# A nanobody against a bacterial tetratricopeptide repeat protein

The target was a bacterial tetratricopeptide repeat protein, a member of a family built from stacked pairs of helices. The site lay near its C-terminus, across two helices and their connecting loop.

Target sequence: MALLLSSCALPKIVVMEDKLTAEQHNDLGFVYEQKGIFDFAEKEYLLAVNKRKDWHVPYFNLGNLAFKMGDYKKSENFFRAALNYDPNNSDVMNNLANALLMQQRHREARQMIEQALRIKNKEEYLDTLGTIQKSENSAPH

Starting nanobody: QVQLVESGGGLVQAGGSLRLSCAASGFTSRIVLMAWYRQAPGKEREWVAAIFVGDDTAKYADSVKGRFTISRDNAKNTVYLQMNSLKPEDTAVYYCYVLSDESYWGQGTQVTVSA

This is the structural model for those sequences.
Amino acid sequence: MALLLSSCALPKIVVMEDKLTAEQHNDLGFVYEQKGIFDFAEKEYLLAVNKRKDWHVPYFNLGNLAFKMGDYKKSENFFRAALNYDPNNSDVMNNLANALLMQQRHREARQMIEQALRIKNKEEYLDTLGTIQKSENSAPH
Amino acid sequence: QVQLVESGGGLVQAGGSLRLSCAASGFTSRIVLMAWYRQAPGKEREWVAAIFVGDDTAKYADSVKGRFTISRDNAKNTVYLQMNSLKPEDTAVYYCYVLSDESYWGQGTQVTVSA
């Protein structure tokens, strides 16, 4: 008994190893988010990012989660990270525009939603543009 | 120099029709889409209808589907909004919008629908 234990450290790495994939962590993040357990949602999305750093989806989800929590600067940072790995994703651009709008950065928000509209004809983007235009308090001359 | 000139607004009774026009001139860049927005007093500016120039796909807000039709005349670079079965809640300033190299907005034309 003692001879076997003297050569055998506890296999702490195997017991503590995270066996879930990036995709499984992201799916868990979404489940927690839908349940309103935002701290656990964020943790799972960050684990997804750590497993697969060049995948835009968990960055996008983190951006949306931060937006729901009212942290618009954090939201913006995550959406920009998502665009770094998926530069033509017009849905990310739309949500980034909303995060910029909530920070009262109207010109930047308008430029971002215009870029989304150049990529895809989506009704949601037209709504976002209208909201930004109202906030600018500008009437066209 | 870019100009958007709206016309066709006015006073009409409920159930009536109006046709709005927006003549676009001075564009040197490709036009991506043309649209109509509206803003009622005390409300947010909202899109009403859009037409994407590349494929002429038209989109409508739910509140106007089946009553309004967006169209354009490519030769005149003009966008139209045919408004049928008008309701008092359609009362607003209607704005022409064009996306090209930048966003361009018309000055707006008043539509008033009385009971």

Numbering is sequential along each chain, without an antibody scheme. On the target, one helix presented R110, E114, L117 and R118, the loop carried N121, and the next helix offered E123, L126, L129 and Q133.

All structures and binding effects described here were computed, and none was measured. Each round applied mutations to the baseline, the best nanobody design up to that point.

## CDR3 and its neighbours across the two helices

Round 1 combined F52Q in CDR2 with L99I in CDR3. F52 had rested against the target's N121, and L99 against its E114, L117 and R118. Predicted affinity fell. The variant had no reliable binding pose, so contacts could not explain the loss.

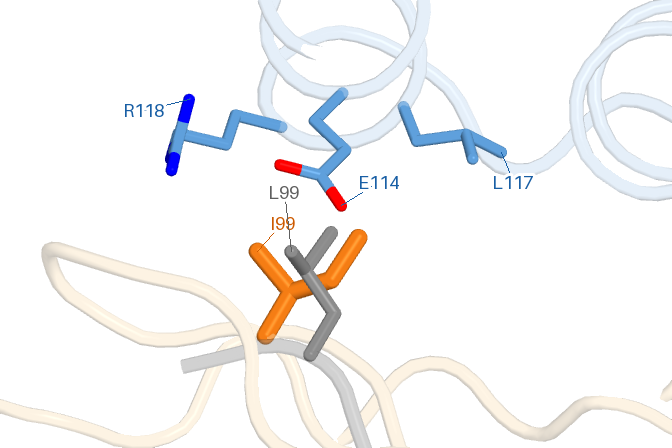
L99I beside target E114, L117 and R118, with the old side chain in gray, the new one in orange and target residues in blue. Dashes in these pictures mark polar contacts in a single prediction; the description keeps to bonds found in a majority of the models.

In round 2, CDR3 received Y97W, E102N and S103Y. Y97 had lain against target L129, E102 had grazed E114 and R118, and S103 had hydrogen-bonded to E114 through both backbone and side chain. The trio was predicted to diminish binding greatly. Its placement was uncertain, but larger rings at 97 and 103 may have crowded the helices.

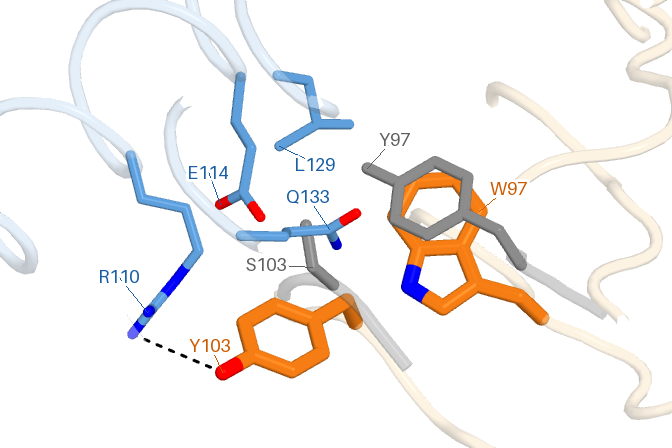
S103Y and Y97W with target R110, E114, L129 and Q133.

Y97I and S103R, in round 3, replaced the same partners of target L129 and E114. Predicted affinity fell steeply, and no dependable pose emerged. Although arginine can pair with glutamate, its length and the target's nearby R110 may have counted against it.

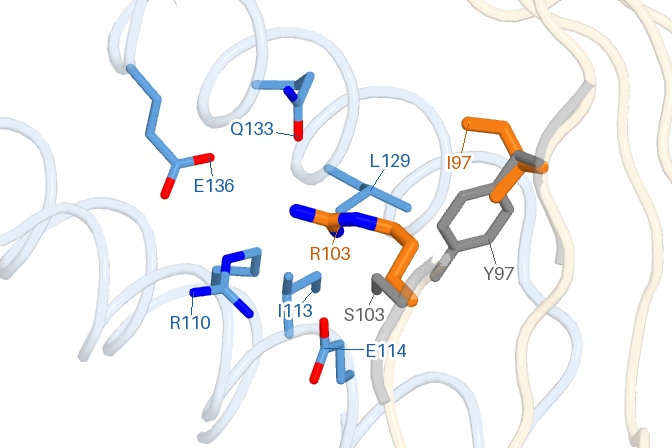
S103R and Y97I, laid onto the baseline pose, near target R110, E114, L129 and Q133.

Round 4 paired K59T with Y97D, altering the CDR2 lysine that touched target N121 and E123 and the tyrosine over L129. A large fall in predicted affinity followed. New contacts could not be assigned, though a carboxylate between the target's nonpolar L129 and acidic E114 would plausibly be unfavorable.

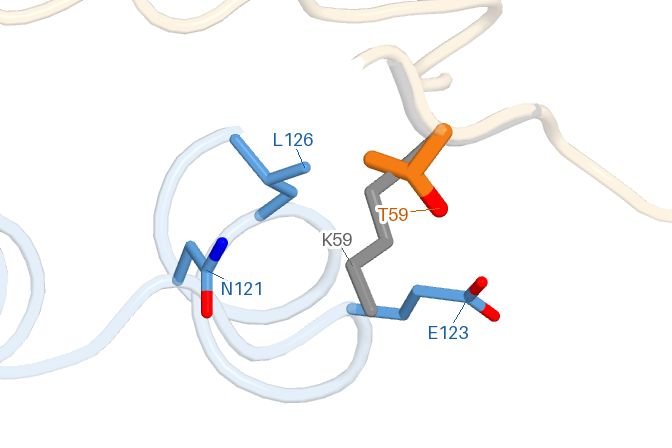
K59T, superimposed on the baseline pose, with target N121, E123 and L126.

## CDR2 at the connecting loop, CDR1 and CDR3 alongside

Round 5 introduced F52L and K59M. Both original residues had contacted target N121, and K59 had also reached E123. The pair was predicted to diminish binding sharply and could not be placed with confidence. Losing an aromatic face, or a positive charge near E123, may have been responsible.

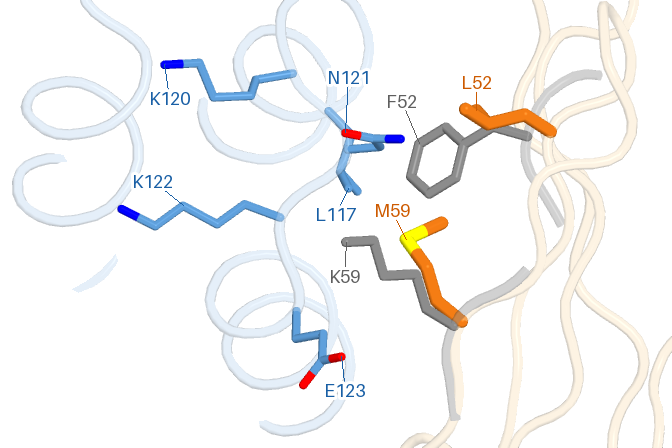
F52L and K59M, laid onto the baseline pose, with target L117, N121 and E123.

L33S in CDR1 accompanied L99I in round 6. Both leucines had covered target L117, with L99 also meeting E114 and R118. Predicted affinity fell far below the baseline, leaving no trustworthy pose. A small, polar serine would probably have covered L117 poorly, although its effect was not isolated.

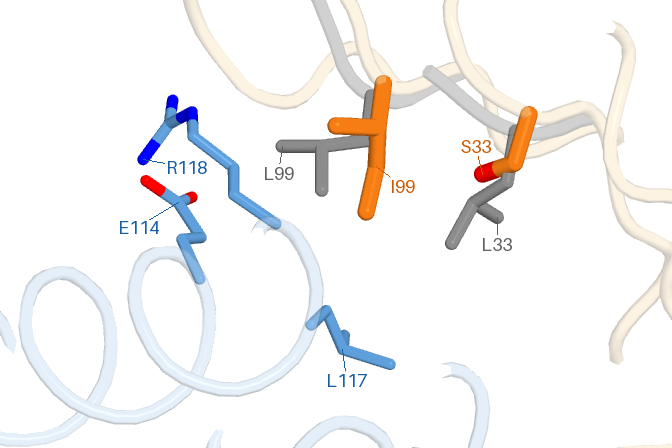
L99I and L33S, overlaid on the baseline pose, with target E114, L117 and R118.

Round 7 brought F52W and D101E. F52 had leaned on target N121, while the backbone of D101 had hydrogen-bonded to R118. Predicted affinity rose, and both mutations entered the baseline. W52 kept the N121 contact, reached L126 and formed a hydrogen bond to the backbone of L117, while E101 retained the backbone bond to R118. Tryptophan offers a broader ring and an NH donor that phenylalanine lacks, a plausible basis for the gain, although neither mutation was tested alone.

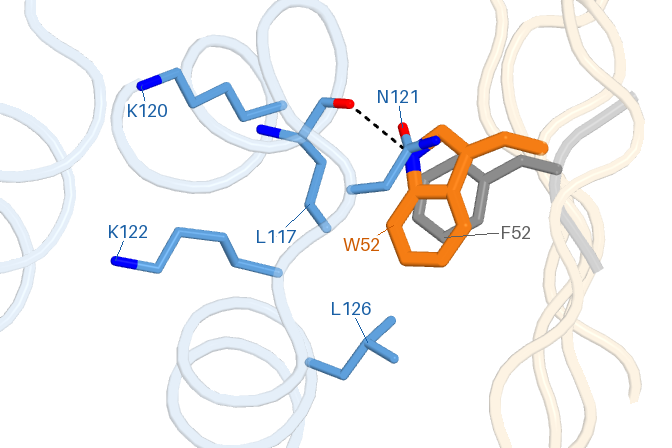
F52W among target L117, K120, N121, K122 and L126.

In round 8 the mutations were V32I, Y97V and L99E. V32 had touched target R118, Y97 had met L129, and L99 had spanned E114, L117 and R118. Together they were predicted to diminish binding severely. No pose was reliable, but a charge at 99 might have suited neither L117 nor the like-charged E114.

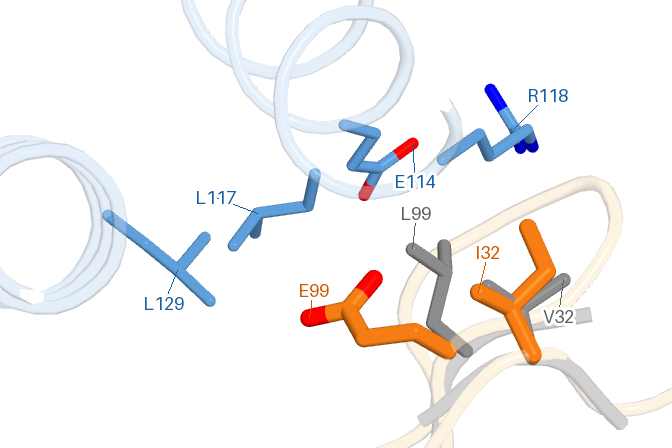
L99E and V32I, laid onto the baseline pose, with target E114, L117, R118 and L129.

## The charged edge of the site and the nearby loop

Round 9 placed two tyrosines in CDR3 through E102Y and S103Y. E102 had only brushed target R118, whereas S103 had hydrogen-bonded to E114. The fall in predicted affinity was large, and the geometry remained unresolved. As in rounds 2 and 3, bulk at 103 was a possible cause.

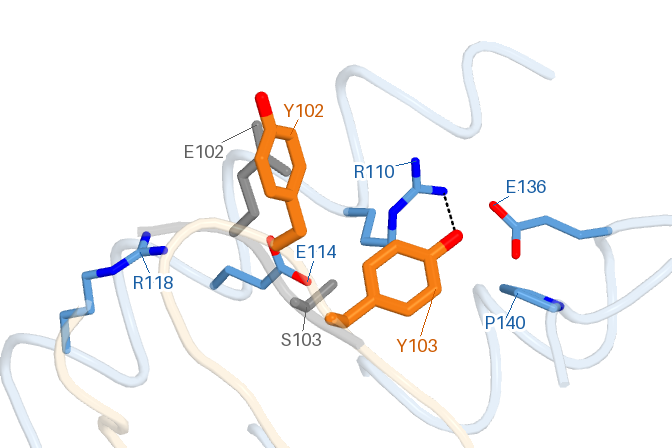
S103Y and E102Y with target residues including R110, E114 and R118.

W52E and S100Y made up round 10. W52 had engaged target L117, N121 and L126, and the backbone of S100 had bonded to R118. Predicted affinity fell. Y100 preserved that backbone bond, but E52 touched only N121. Elsewhere, the nanobody's L33 shifted from L117 to N121, its E44 lost a salt bridge to K134 and its K59 left E123, although S103 gained a backbone bond to E114. The pattern suggested that the indole had helped seat the nanobody against the loop.

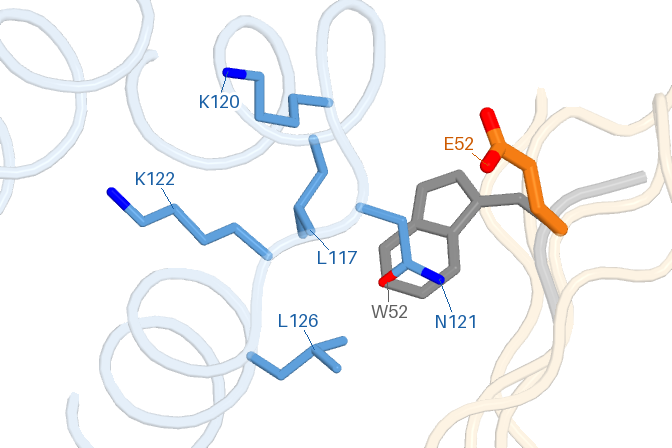
W52E beside target L117, N121 and L126.

Round 11 shortened two side chains with E102D and S103G, where E102 had skimmed target R118 and S103 had bonded to E114. This pair was predicted to boost binding and was carried forward. The backbone of G103 hydrogen-bonded to both R110 and E114, and the nanobody's Y97 gained packing against E114. D102 made only glancing contact with E114 and R118. Glycine's small size and flexibility may have let the main chain fit the helix more closely, though a contribution from D102 could not be excluded.

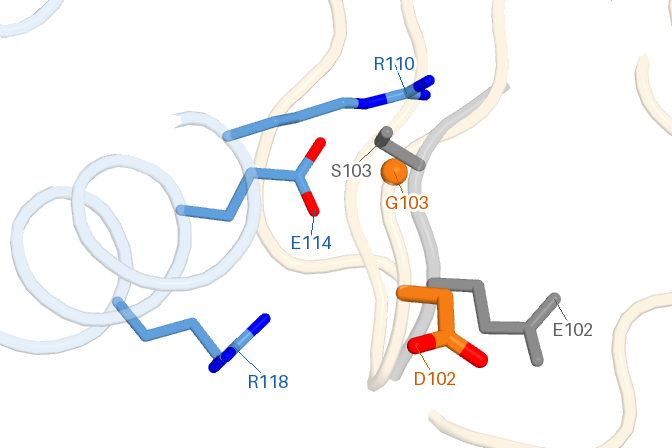
S103G and E102D facing target R110, E114 and R118.

## The leucine patch and its CDR1 border

Round 12 combined Y97S with L99W. By then Y97 was hydrogen-bonded to target E114 and lay against both E114 and L129, while L99 still covered E114, L117 and R118. Predicted affinity fell sharply. With no credible pose, a gap at 97 and crowding at 99 remained conjectures.

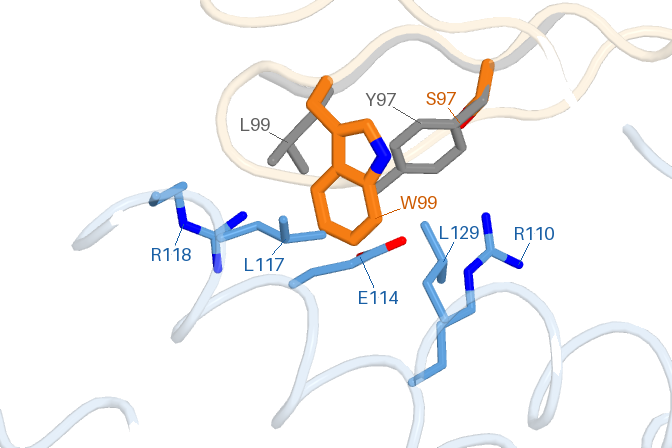
L99W and Y97S, superimposed on the baseline pose, with target E114, L117, R118 and L129.

In round 13, L33N changed a partner of target L117, and Y97F removed the hydroxyl from the ring that met E114 and L129. These mutations were predicted to diminish binding greatly, and the variant's position was uncertain. Phenylalanine could not have kept a side-chain hydrogen bond to E114, but a polar residue beside L117 was an equally reasonable explanation.

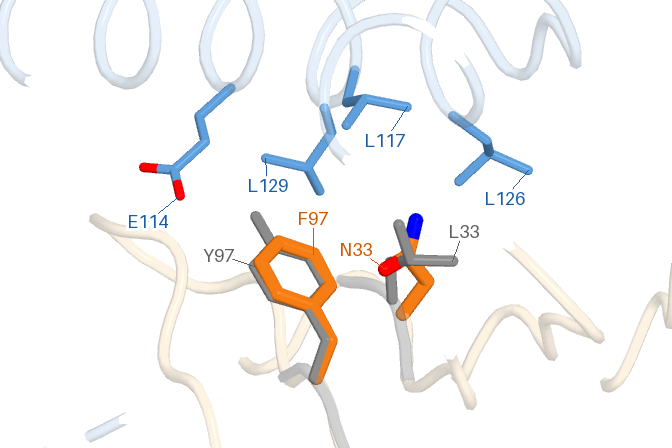
Y97F and L33N, laid onto the baseline pose, with target E114, L117, L126 and L129.

Round 14 introduced R30P, V32D and A58K at positions that had no persistent target contact in that baseline. Predicted affinity rose, and all three were kept. D32 settled against target R118, and the nanobody's T57 gained a hydrogen bond to N121, while P30 and K58 made no lasting contact. Attraction between aspartate and arginine may have helped, as may indirect changes in loop shape, but the effects could not be separated.

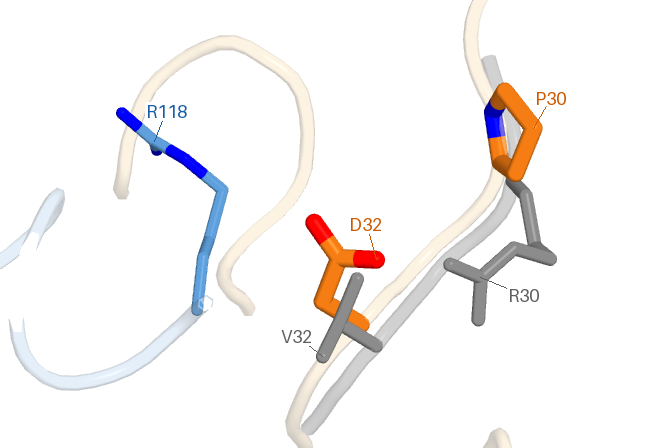
V32D and R30P shown with target R118.

L33F and L99F, in round 15, replaced the two leucines over target L117, of which L99 had also touched E114 and R118. Predicted affinity fell a long way. No convincing pose was obtained, perhaps because rigid rings did not fit the space the leucines had occupied.

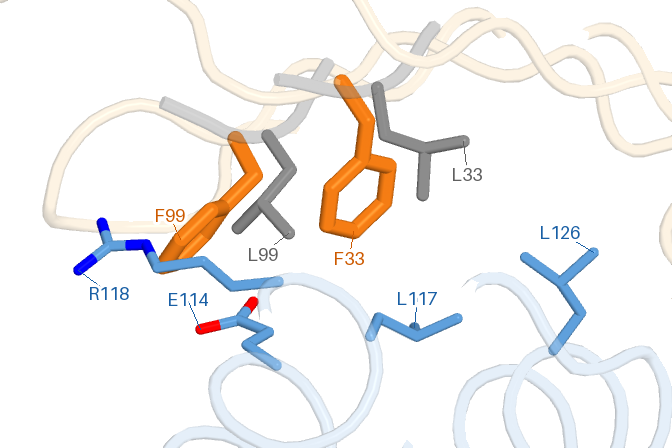
L99F and L33F near target E114, L117, R118 and L126.

Round 16 joined D32Q to Y97A. D32 had contacted target R118, and Y97 had bridged E114 and L129. The combination was predicted to diminish binding markedly and gave no secure pose. Removing the tyrosine's ring and hydroxyl probably mattered, as might the loss of charge beside R118.

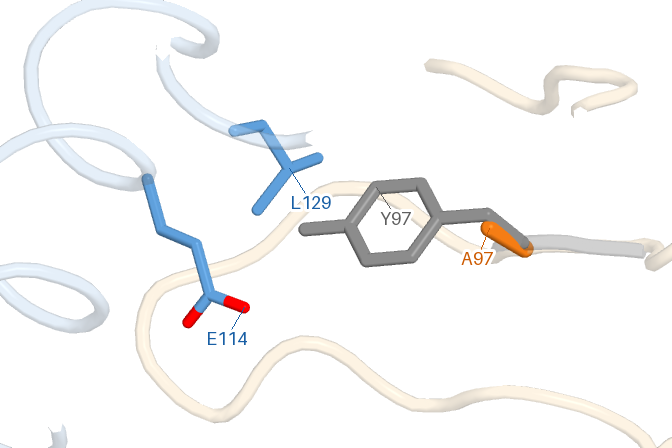
Y97A, overlaid on the baseline pose, with target E114 and L129.

## The interface as a whole

The best design came from round 14 and carried R30P, V32D, F52W, A58K, D101E, E102D and S103G. Its predicted affinity had risen far above that of the starting nanobody, and its interface was modelled with moderate confidence.

Final sequence: QVQLVESGGGLVQAGGSLRLSCAASGFTSPIDLMAWYRQAPGKEREWVAAIWVGDDTKKYADSVKGRFTISRDNAKNTVYLQMNSLKPEDTAVYYCYVLSEDGYWGQGTQVTVSA

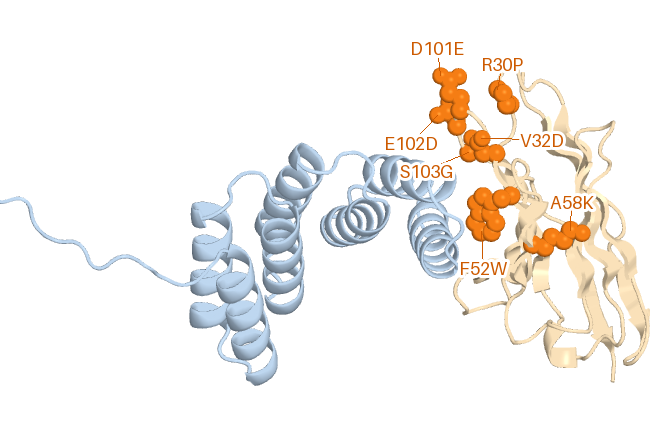
The whole final complex, with the target in pale blue, the nanobody in pale orange and side chains that differ from the start as orange spheres.

The predictions favored a binder that covered the target's exposed leucines while hydrogen-bonding to the polar groups around them. That meant leucines at binder positions 33 and 99 over L117, tyrosine at 97 between L129 and E114, and tryptophan at 52 against N121, L126 and the backbone of L117. The framework residues Y37, E44, R45, W47 and W105 lined the target helix running from E123 to K134, but were never varied.

At the edges, the favored binder had glycine at 103 beside target R110 and E114, aspartate at 32 beside R118, and lysine at 59 near E123. Positions 100 and 101 held R118 through their backbones, and those bonds survived changes of side chain.

The predictions disfavored bulky residues at 103, nonaromatic residues at 52, and every tested replacement of L33, K59, Y97 or L99, even ones as conservative as Y97F and L99I. Because mutations always came in groups, these preferences were inferences, best supported where different combinations pointed the same way, as they did for keeping Y97 and L99.